# Shaping a nanobody against a C39 family peptidase

The target is a C39 family peptidase from Acidobacteriota, possibly one domain of a larger protein.

Target sequence: MPITTIQNVPLLPQPTDGVCWMKSAQMVYQWSQTSGNKGMKDPMSDSGFKTRYENNGDWWAGHNGILARTFNMKTHSSLSMDYDSLNKFMTKHGPVWTGLKKNWGGHNHGHVVVICGVADTGVLIHDPEPMNKGTAMWLTWDQINKAIKGITDADFQFLTAV

Starting nanobody: QVQLQESGGGLVQAGGSLRLSCAASGRGAENPVMGWYRQAPGKERELVATITYLGRTKYADSVRGRFTIARDNAKNTVYLQMNSLNPEDTAVYYCNARRISFGRGREYEYWGQGTQVTVSS

Computed backbone of the complex, before any changes:
Amino acid sequence: MPITTIQNVPLLPQPTDGVCWMKSAQMVYQWSQTSGNKGMKDPMSDSGFKTRYENNGDWWAGHNGILARTFNMKTHSSLSMDYDSLNKFMTKHGPVWTGLKKNWGGHNHGHVVVICGVADTGVLIHDPEPMNKGTAMWLTWDQINKAIKGITDADFQFLTAV
Amino acid sequence: QVQLQESGGGLVQAGGSLRLSCAASGRGAENPVMGWYRQAPGKERELVATITYLGRTKYADSVRGRFTIARDNAKNTVYLQMNSLNPEDTAVYYCNARRISFGRGREYEYWGQGTQVTVSS
Repeated sequence: MPITTIQNVPLLPQPTDGVCWMKSAQMVYQWSQTSGNKGMKDPMSDSGFKTRYENNGDWWAGHNGILARTFNMKTHSSLSMDYDSLNKFMTKHGPVWTGLKKNWGGHNHGHVVVICGVADTGVLIHDPEPMNKGTAMWLTWDQINKAIKGITDADFQFLTAV
Repeated sequence: QVQLQESGGGLVQAGGSLRLSCAASGRGAENPVMGWYRQAPGKERELVATITYLGRTKYADSVRGRFTIARDNAKNTVYLQMNSLNPEDTAVYYCNARRISFGRGREYEYWGQGTQVTVSS
């Protein structure tokens, strides 16, 4: 199965530990601006969310519909984490703002990353953690599936620009 | 911190209905995901239904089509309408509120004290 990566998705590190949700939205937004998509709004243009970001405010998994409405993103309640499903999904929707339970590298907490690639072995993510650096890395299917299942209470676990 | 107070439990004949309520009060985290769990004697506690602040619901297969969860955000109250009850629905029903944050590792979980539902045959 071919490796597919979405071009022009930046790696944007979080400057503080609470704001993975905003930095991941900014990654999707910046991609949307280079792809010709004009529908997604700049997440920093909303004064309430900008203030929350500047105050290191985190975000609750059950409220992602509010983010999507404010930033004009598309919501998805489920997405199968396998090559065929994800490849078709990203071809249609672009990179994926993904709420999960981060469970690699000694972590165990709610987190947001951007899925921006797929291979026969797993997914490429852009992770705004660690602070001021971020990480681009491949996760295996077992890693991403376990992490996705760790968030059971999200209203929408996956957000896209298109 | 959040306190949860259940009401509406009791004894009902098979085929009957009950409506449980859970009022949330106290200073705490914003609008949690709320739900109902139950525990029958000798069994593990199991999920019955959940509802997000924006109204998205999930149900256990054993109650789908018979139970309806709803919330009134103005009253900070969640309801469980239980129809077509059978003796296997007999359990203590617990209200739950939880939040998982993205960022800073915050997770909160609160439980009510439970209310008994007994369905006689």

Residues are numbered sequentially along each chain, not by an antibody scheme. All structures and binding outcomes here come from a model, and none has been measured.

The starting nanobody sits mainly on its CDR3 loop, which runs along the target's D58 to A61 and reaches D17 and G110. CDR1 meets the target's H63 and D153, while CDR2 lies against D155.

## Trial 1: Y53R+L54S+F102T

Binder Y53 has no lasting contact, L54 grazes target D155, and F102 fills a pocket lined by target A61, W97, V112 and I151, among others. What happens when all three change?

Prediction: Computed binding drops sharply, and the nanobody cannot be placed reliably. Small, polar threonine probably leaves the pocket underfilled, though the CDR2 mutations may contribute.

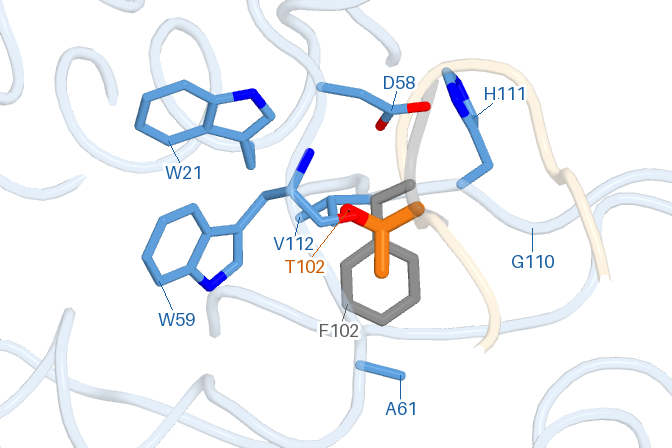
F102T near target W59, A61 and V112, with the old side chain gray, the new one orange and target residues blue. Dashes in these pictures mark polar contacts in a single prediction; only those that persist from model to model count as bonds in the text.

## Trial 2: R99Y+F102L

Binder R99 rests on target W60, and F102 occupies the pocket. How do tyrosine and leucine compare?

Prediction: The pair scores level with the starting design, which is kept. Y99 still lies on W60. L102 retains the backbone hydrogen bond to target W59 but no longer reaches W97, G99 or I151, suggesting that a smaller hydrophobic plug can serve.

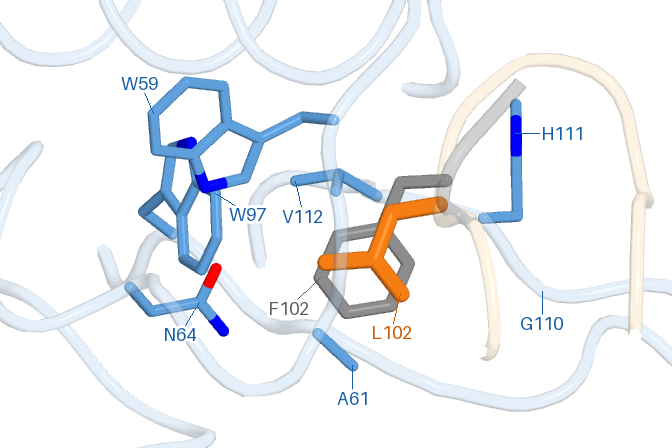
F102L among target W59, A61, W97 and V112.

## Trial 3: N31A

The backbone of binder N31 hydrogen-bonds to target H63. What does alanine do here?

Prediction: Computed binding goes down, with no dependable placement. Alanine could form the same backbone bond, so the contacts do not explain the loss.

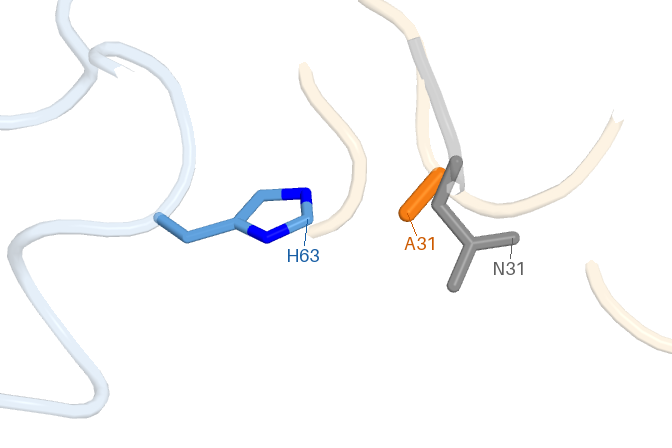
N31A near target H63, laid onto the earlier design's pose.

## Trial 4: G103Y

Binder G103 pairs backbone to backbone with target G110. How does tyrosine fare in its place?

Prediction: It scores far below the starting design, and its position on the target is uncertain. The ring probably lacks room, or the loop needs glycine's freedom to bend.

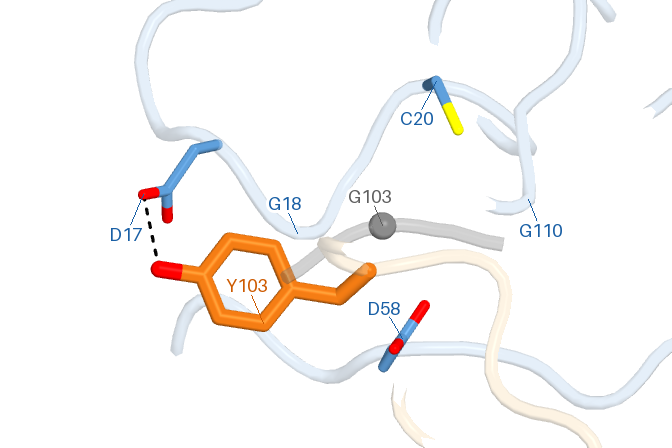
G103Y beside target D17, C20 and G110.

## Trial 5: T52F+R104H

Binder T52 touches target D155, while R104 lies against target D17 and G18 and bonds to the backbones of D17 and N56. What comes of two new rings?

Prediction: Computed binding goes up, making this the best design so far. F52 spreads across target D153, A154 and D155, and H104 hydrogen-bonds to D17 and adds contact with D58. Broader coverage and a closer polar fit may both help, but their shares are unknown.

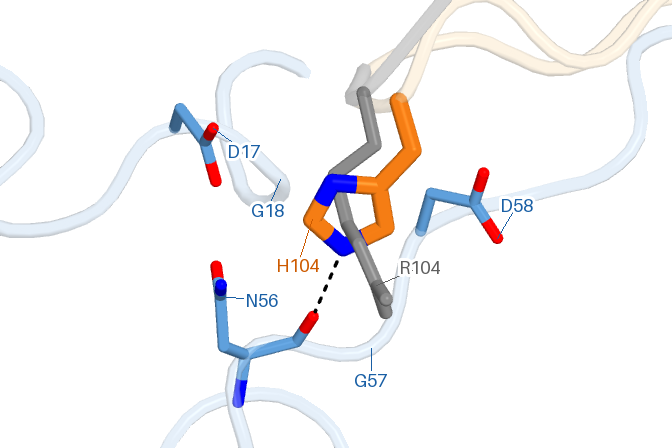
R104H among target D17, G18, N56 and D58.

## Trial 6: N31S

Binder N31 still bonds to target H63 through its backbone. What is the effect of serine?

Prediction: Computed binding holds steady, and N31 stays. S31 only brushes H63, so that bond seems dispensable in this design.

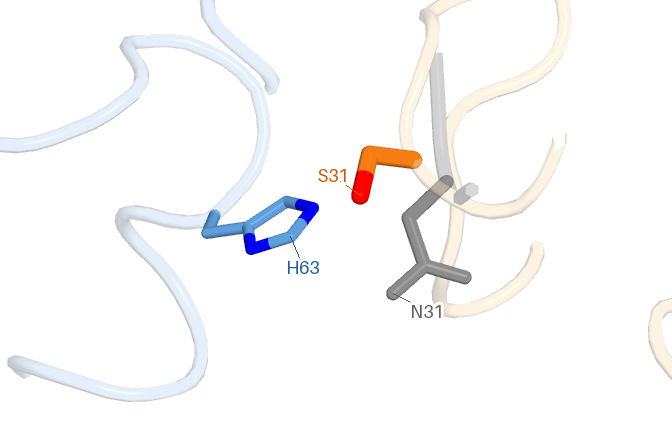
N31S next to target H63.

## Trial 7: F52H+R99Y

Binder F52 covers target D153 to D155, and R99 leans on W60. Where do histidine and tyrosine leave the design?

Prediction: Below the best design so far. H52 trades close packing against D153 for a hydrogen bond to its backbone, while Y99 keeps W60. R99Y also appeared in the neutral trial 2, so the more polar ring at 52 is the likelier cause.

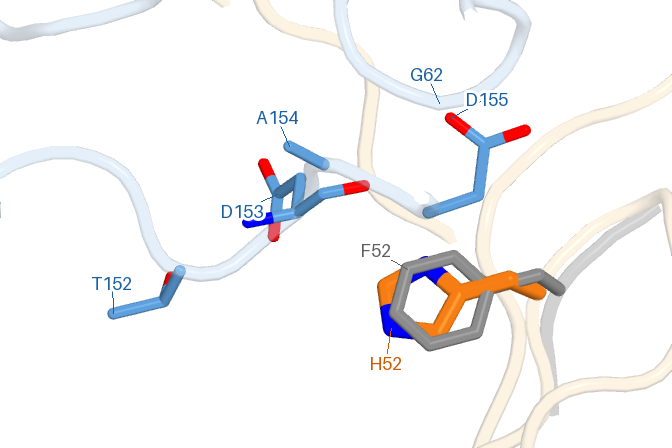
F52H beside target D153, A154 and D155.

## Trial 8: I100F

Binder I100 touches target I151 and D153, and its backbone bonds to A61 and D153. What follows from a larger, aromatic side chain?

Prediction: The variant scores above the best design so far and replaces it. F100 keeps the A61 bond and extends to target K101 and G110, while binder P32 settles against target W60, G62 and H63. The ring likely fills space that isoleucine left open.

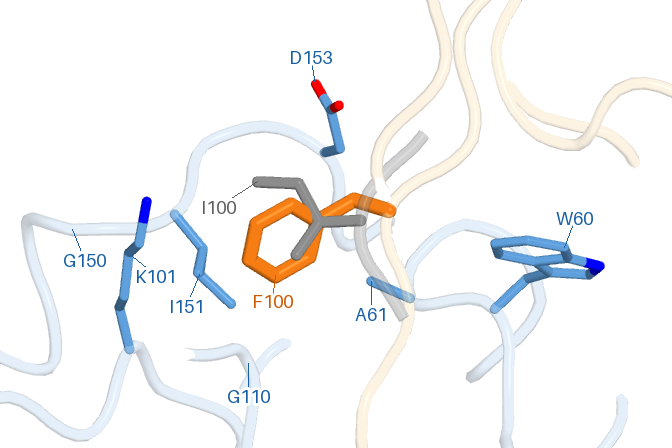
I100F among target A61, K101, G110 and I151.

## Trial 9: S101T

Binder S101 hydrogen-bonds to target D58 and touches W60. What difference does an extra methyl group make?

Prediction: Computed binding falls steeply. T101 keeps the D58 bond and adds target W59, but binder P32 leaves W60 and the hydrogen bonds of H104 rearrange. The branched side chain may nudge the loop out of position, though the contacts change little for so large a loss.

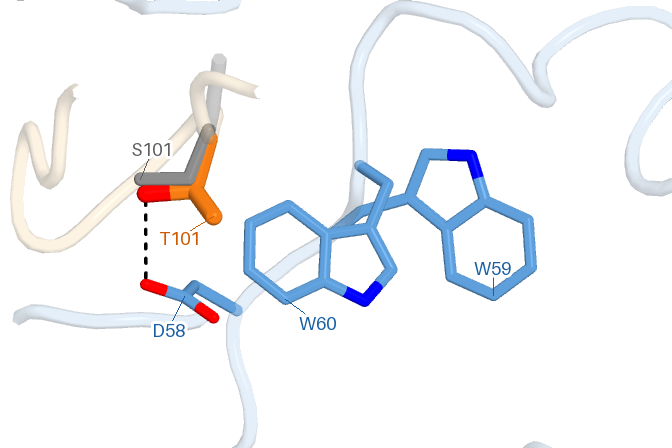
S101T against target D58, W59 and W60.

## Trial 10: P32L+G103I

Binder P32 nestles against target W60, G62 and H63, and G103 bonds to the backbone of G110. How do bulkier hydrophobic residues perform?

Prediction: They score far below the best design so far, and the model finds no trustworthy arrangement. As with tyrosine, a side chain at 103 probably crowds the loop. Losing the rigid proline may add to the cost.

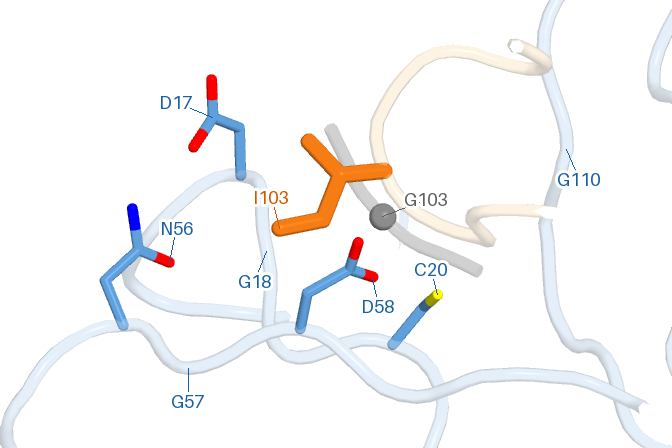
G103I near target D17, G18, D58 and G110.

## Trial 11: R56T+F102R

Binder R56 bonds to the backbone of target D155 and touches F156, while F102 sits in the pocket. What do threonine and arginine bring?

Prediction: A large fall in computed binding, with the docking left in doubt. Burying a charge in the mostly hydrophobic pocket is the likely problem, although R56T is not tested alone.

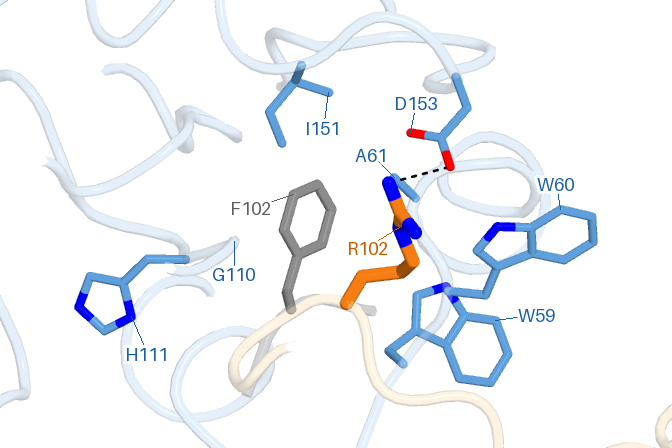
F102R near target W59, A61, H111 and I151.

## Trial 12: R56N

Binder R56 meets target D155 and F156. How does a shorter, neutral side chain compare?

Prediction: Computed binding is essentially unchanged, so arginine stays. The asparagine keeps the bond to the D155 backbone and lets go of F156, which suggests that positive charge is unnecessary here.

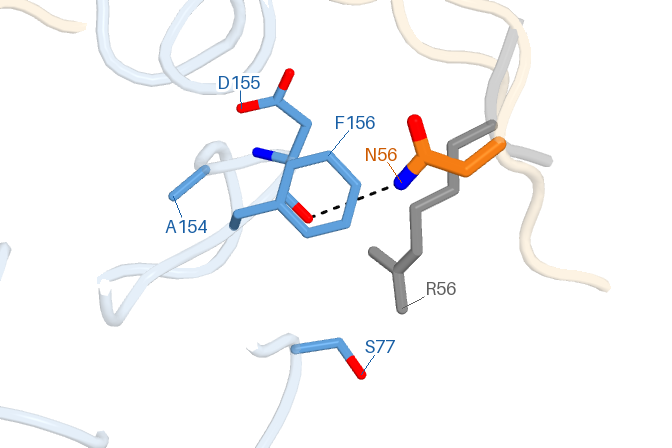
R56N beside target D155 and F156.

## Trial 13: P32A+F100N+F102R

Binder P32 touches target W60, G62 and H63, F100 lies against G110 and I151, and F102 plugs the pocket. What results from replacing all three?

Prediction: The variant scores far below the best design so far and has no well-defined seat on the target. Swapping both aromatic rings for polar groups probably strips out the interface's hydrophobic core, though no single mutation can be blamed.

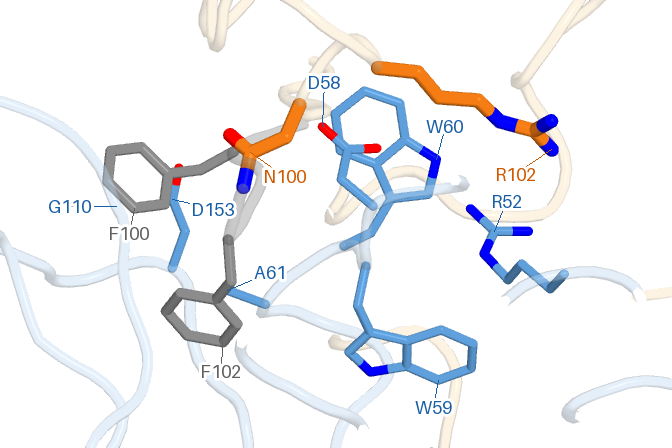
F102R and F100N near target W59, W60 and G110, laid onto the earlier design's pose.

## Trial 14: R56G

Binder R56 still reaches target D155 and F156. What if it has no side chain at all?

Prediction: Computed binding goes down a long way. G56 makes no lasting contact, and binder P32 loses target W60, G62 and H63. Since asparagine was tolerated, some side chain seems needed, perhaps to meet D155 or to steady CDR2.

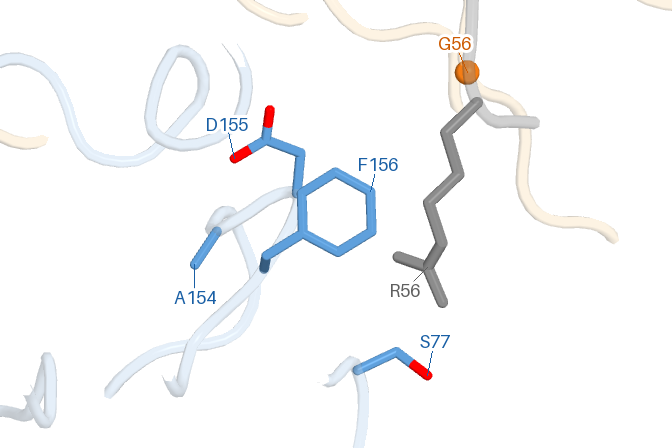
R56G near target D155 and F156.

## Trial 15: V33K+R56L+R106L

Binder V33 touches target D153, and R56 meets D155 and F156. Binder R106 lies on target W60 and forms a salt bridge with D58, but is also near the target's positive R52. How does this redistribution of charge play out?

Prediction: Computed binding rises, and this becomes the best design so far. K33 forms a salt bridge with D153 and bonds to the backbone of target T152. L56 rests on D155, and L106 keeps W60 while giving up both the salt bridge and the repulsion. Better-placed charge plausibly helps, but the mutations are not tested separately.

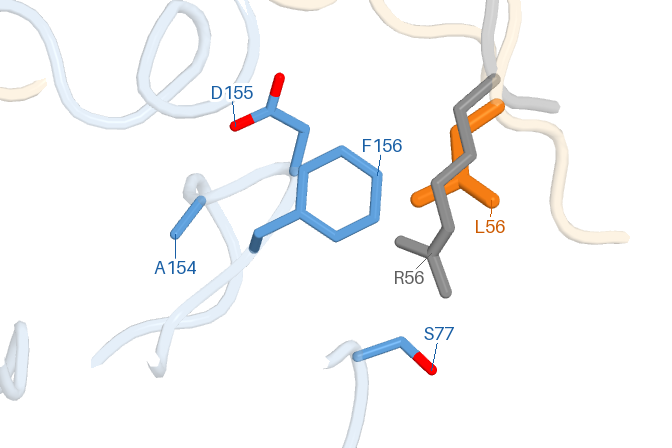
R56L beside target A154, D155 and F156.

## Trial 16: R98E+G105D+L106F

Binder R98 forms a salt bridge with target D153, G105 skims D58 and H109, and L106 rests on W60. What do two acids and a ring do?

Prediction: They score far below the best design so far. E98 puts negative charge beside D153, and binder K33 loses its salt bridge there too. D105 touches H109, while F106 leaves W60. Repulsion is a likely cause, possibly compounded by the lost packing.

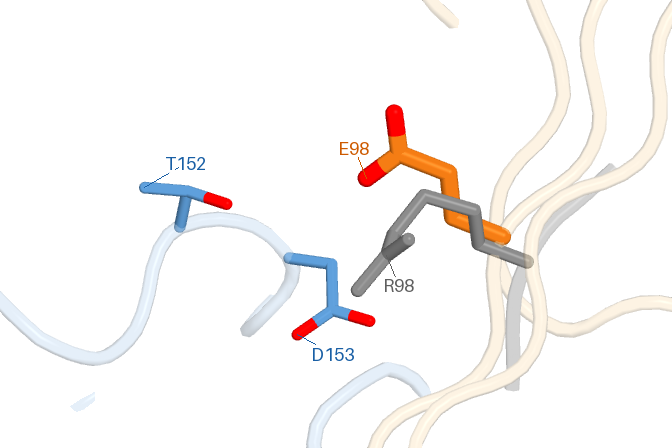
R98E near target T152 and D153.

## Trial 17: P32S+F100Y

Binder P32 sits against target W60, G62 and H63, and F100 against G110, I151 and D153. What is the effect of adding a hydroxyl at each position?

Prediction: Computed binding goes down markedly. Y100 keeps its neighbors and gains a hydrogen bond to the G110 backbone, but S32 drifts off the target. Lost proline packing may be responsible, though the tyrosine could also fit poorly.

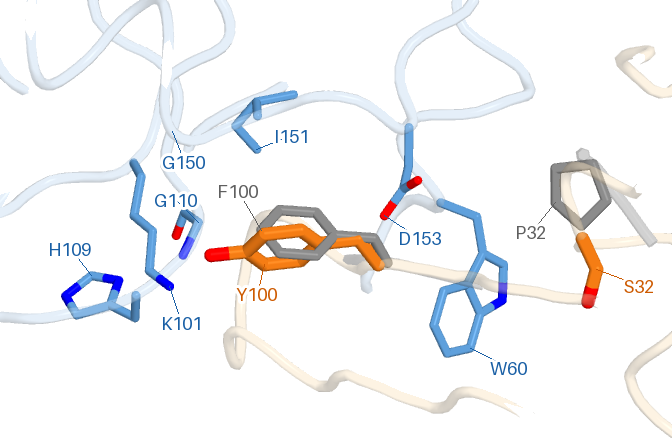
F100Y and P32S, with target W60, G110, I151 and D153.

## Trial 18: N31H+L106E

Binder N31 now only grazes target H63, and L106 lies on W60. How do histidine and glutamate fare?

Prediction: The pair scores below the best design so far. Neither new residue holds a contact, and binder H104 loses hydrogen bonds to target D17 and N56. Glutamate is probably a poor match for a tryptophan surface beside the acidic D58, although N31H may share the cost.

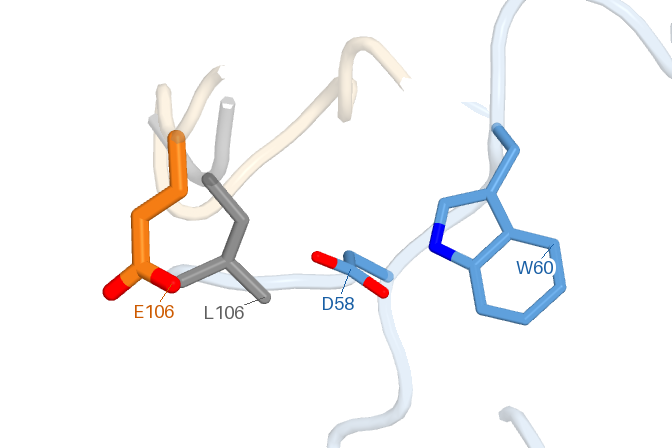
L106E near target D58 and W60.

## The final design

The overall best comes from trial 15 and carries V33K+T52F+R56L+I100F+R104H+R106L. Its computed binding is far above that of the start, and its interface is modelled with confidence.

Final nanobody: QVQLQESGGGLVQAGGSLRLSCAASGRGAENPKMGWYRQAPGKERELVATIFYLGLTKYADSVRGRFTIARDNAKNTVYLQMNSLNPEDTAVYYCNARRFSFGHGLEYEYWGQGTQVTVSS

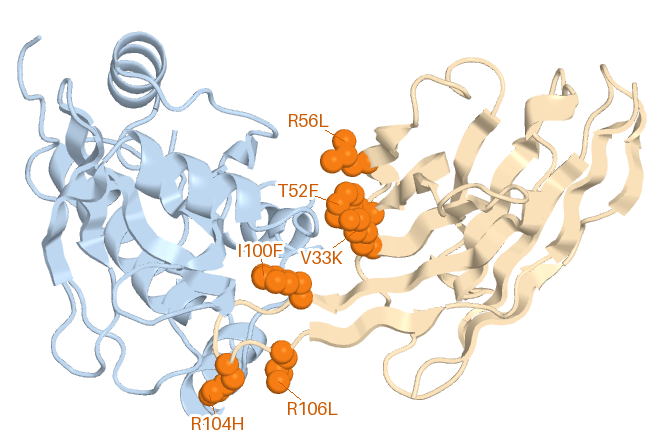
The whole final complex, with the target pale blue, the binder pale orange and side chains that differ from the start as orange spheres.

## What this target wants from a binder

The predictions favor a CDR3 with phenylalanine at 100 against target G110 and I151, and a hydrophobic plug at 102, phenylalanine or possibly leucine. Binder S101 and G103 are best kept small, and H104 suits the polar patch of target D17, N56 and D58.

Around this core, they favor covering target W60 with binder P32, R99, L106 and Y108, and meeting the acidic D153 with binder K33 and R98. In CDR2, phenylalanine suits position 52, while 56 accepts arginine, asparagine or leucine.

The clearest things to avoid are threonine at binder 101, bulk at 103 and glycine at 56. Polar or charged residues at 102, acids at 98 or 106, and replacing P32 also accompany lower computed binding, though only in combination with other mutations.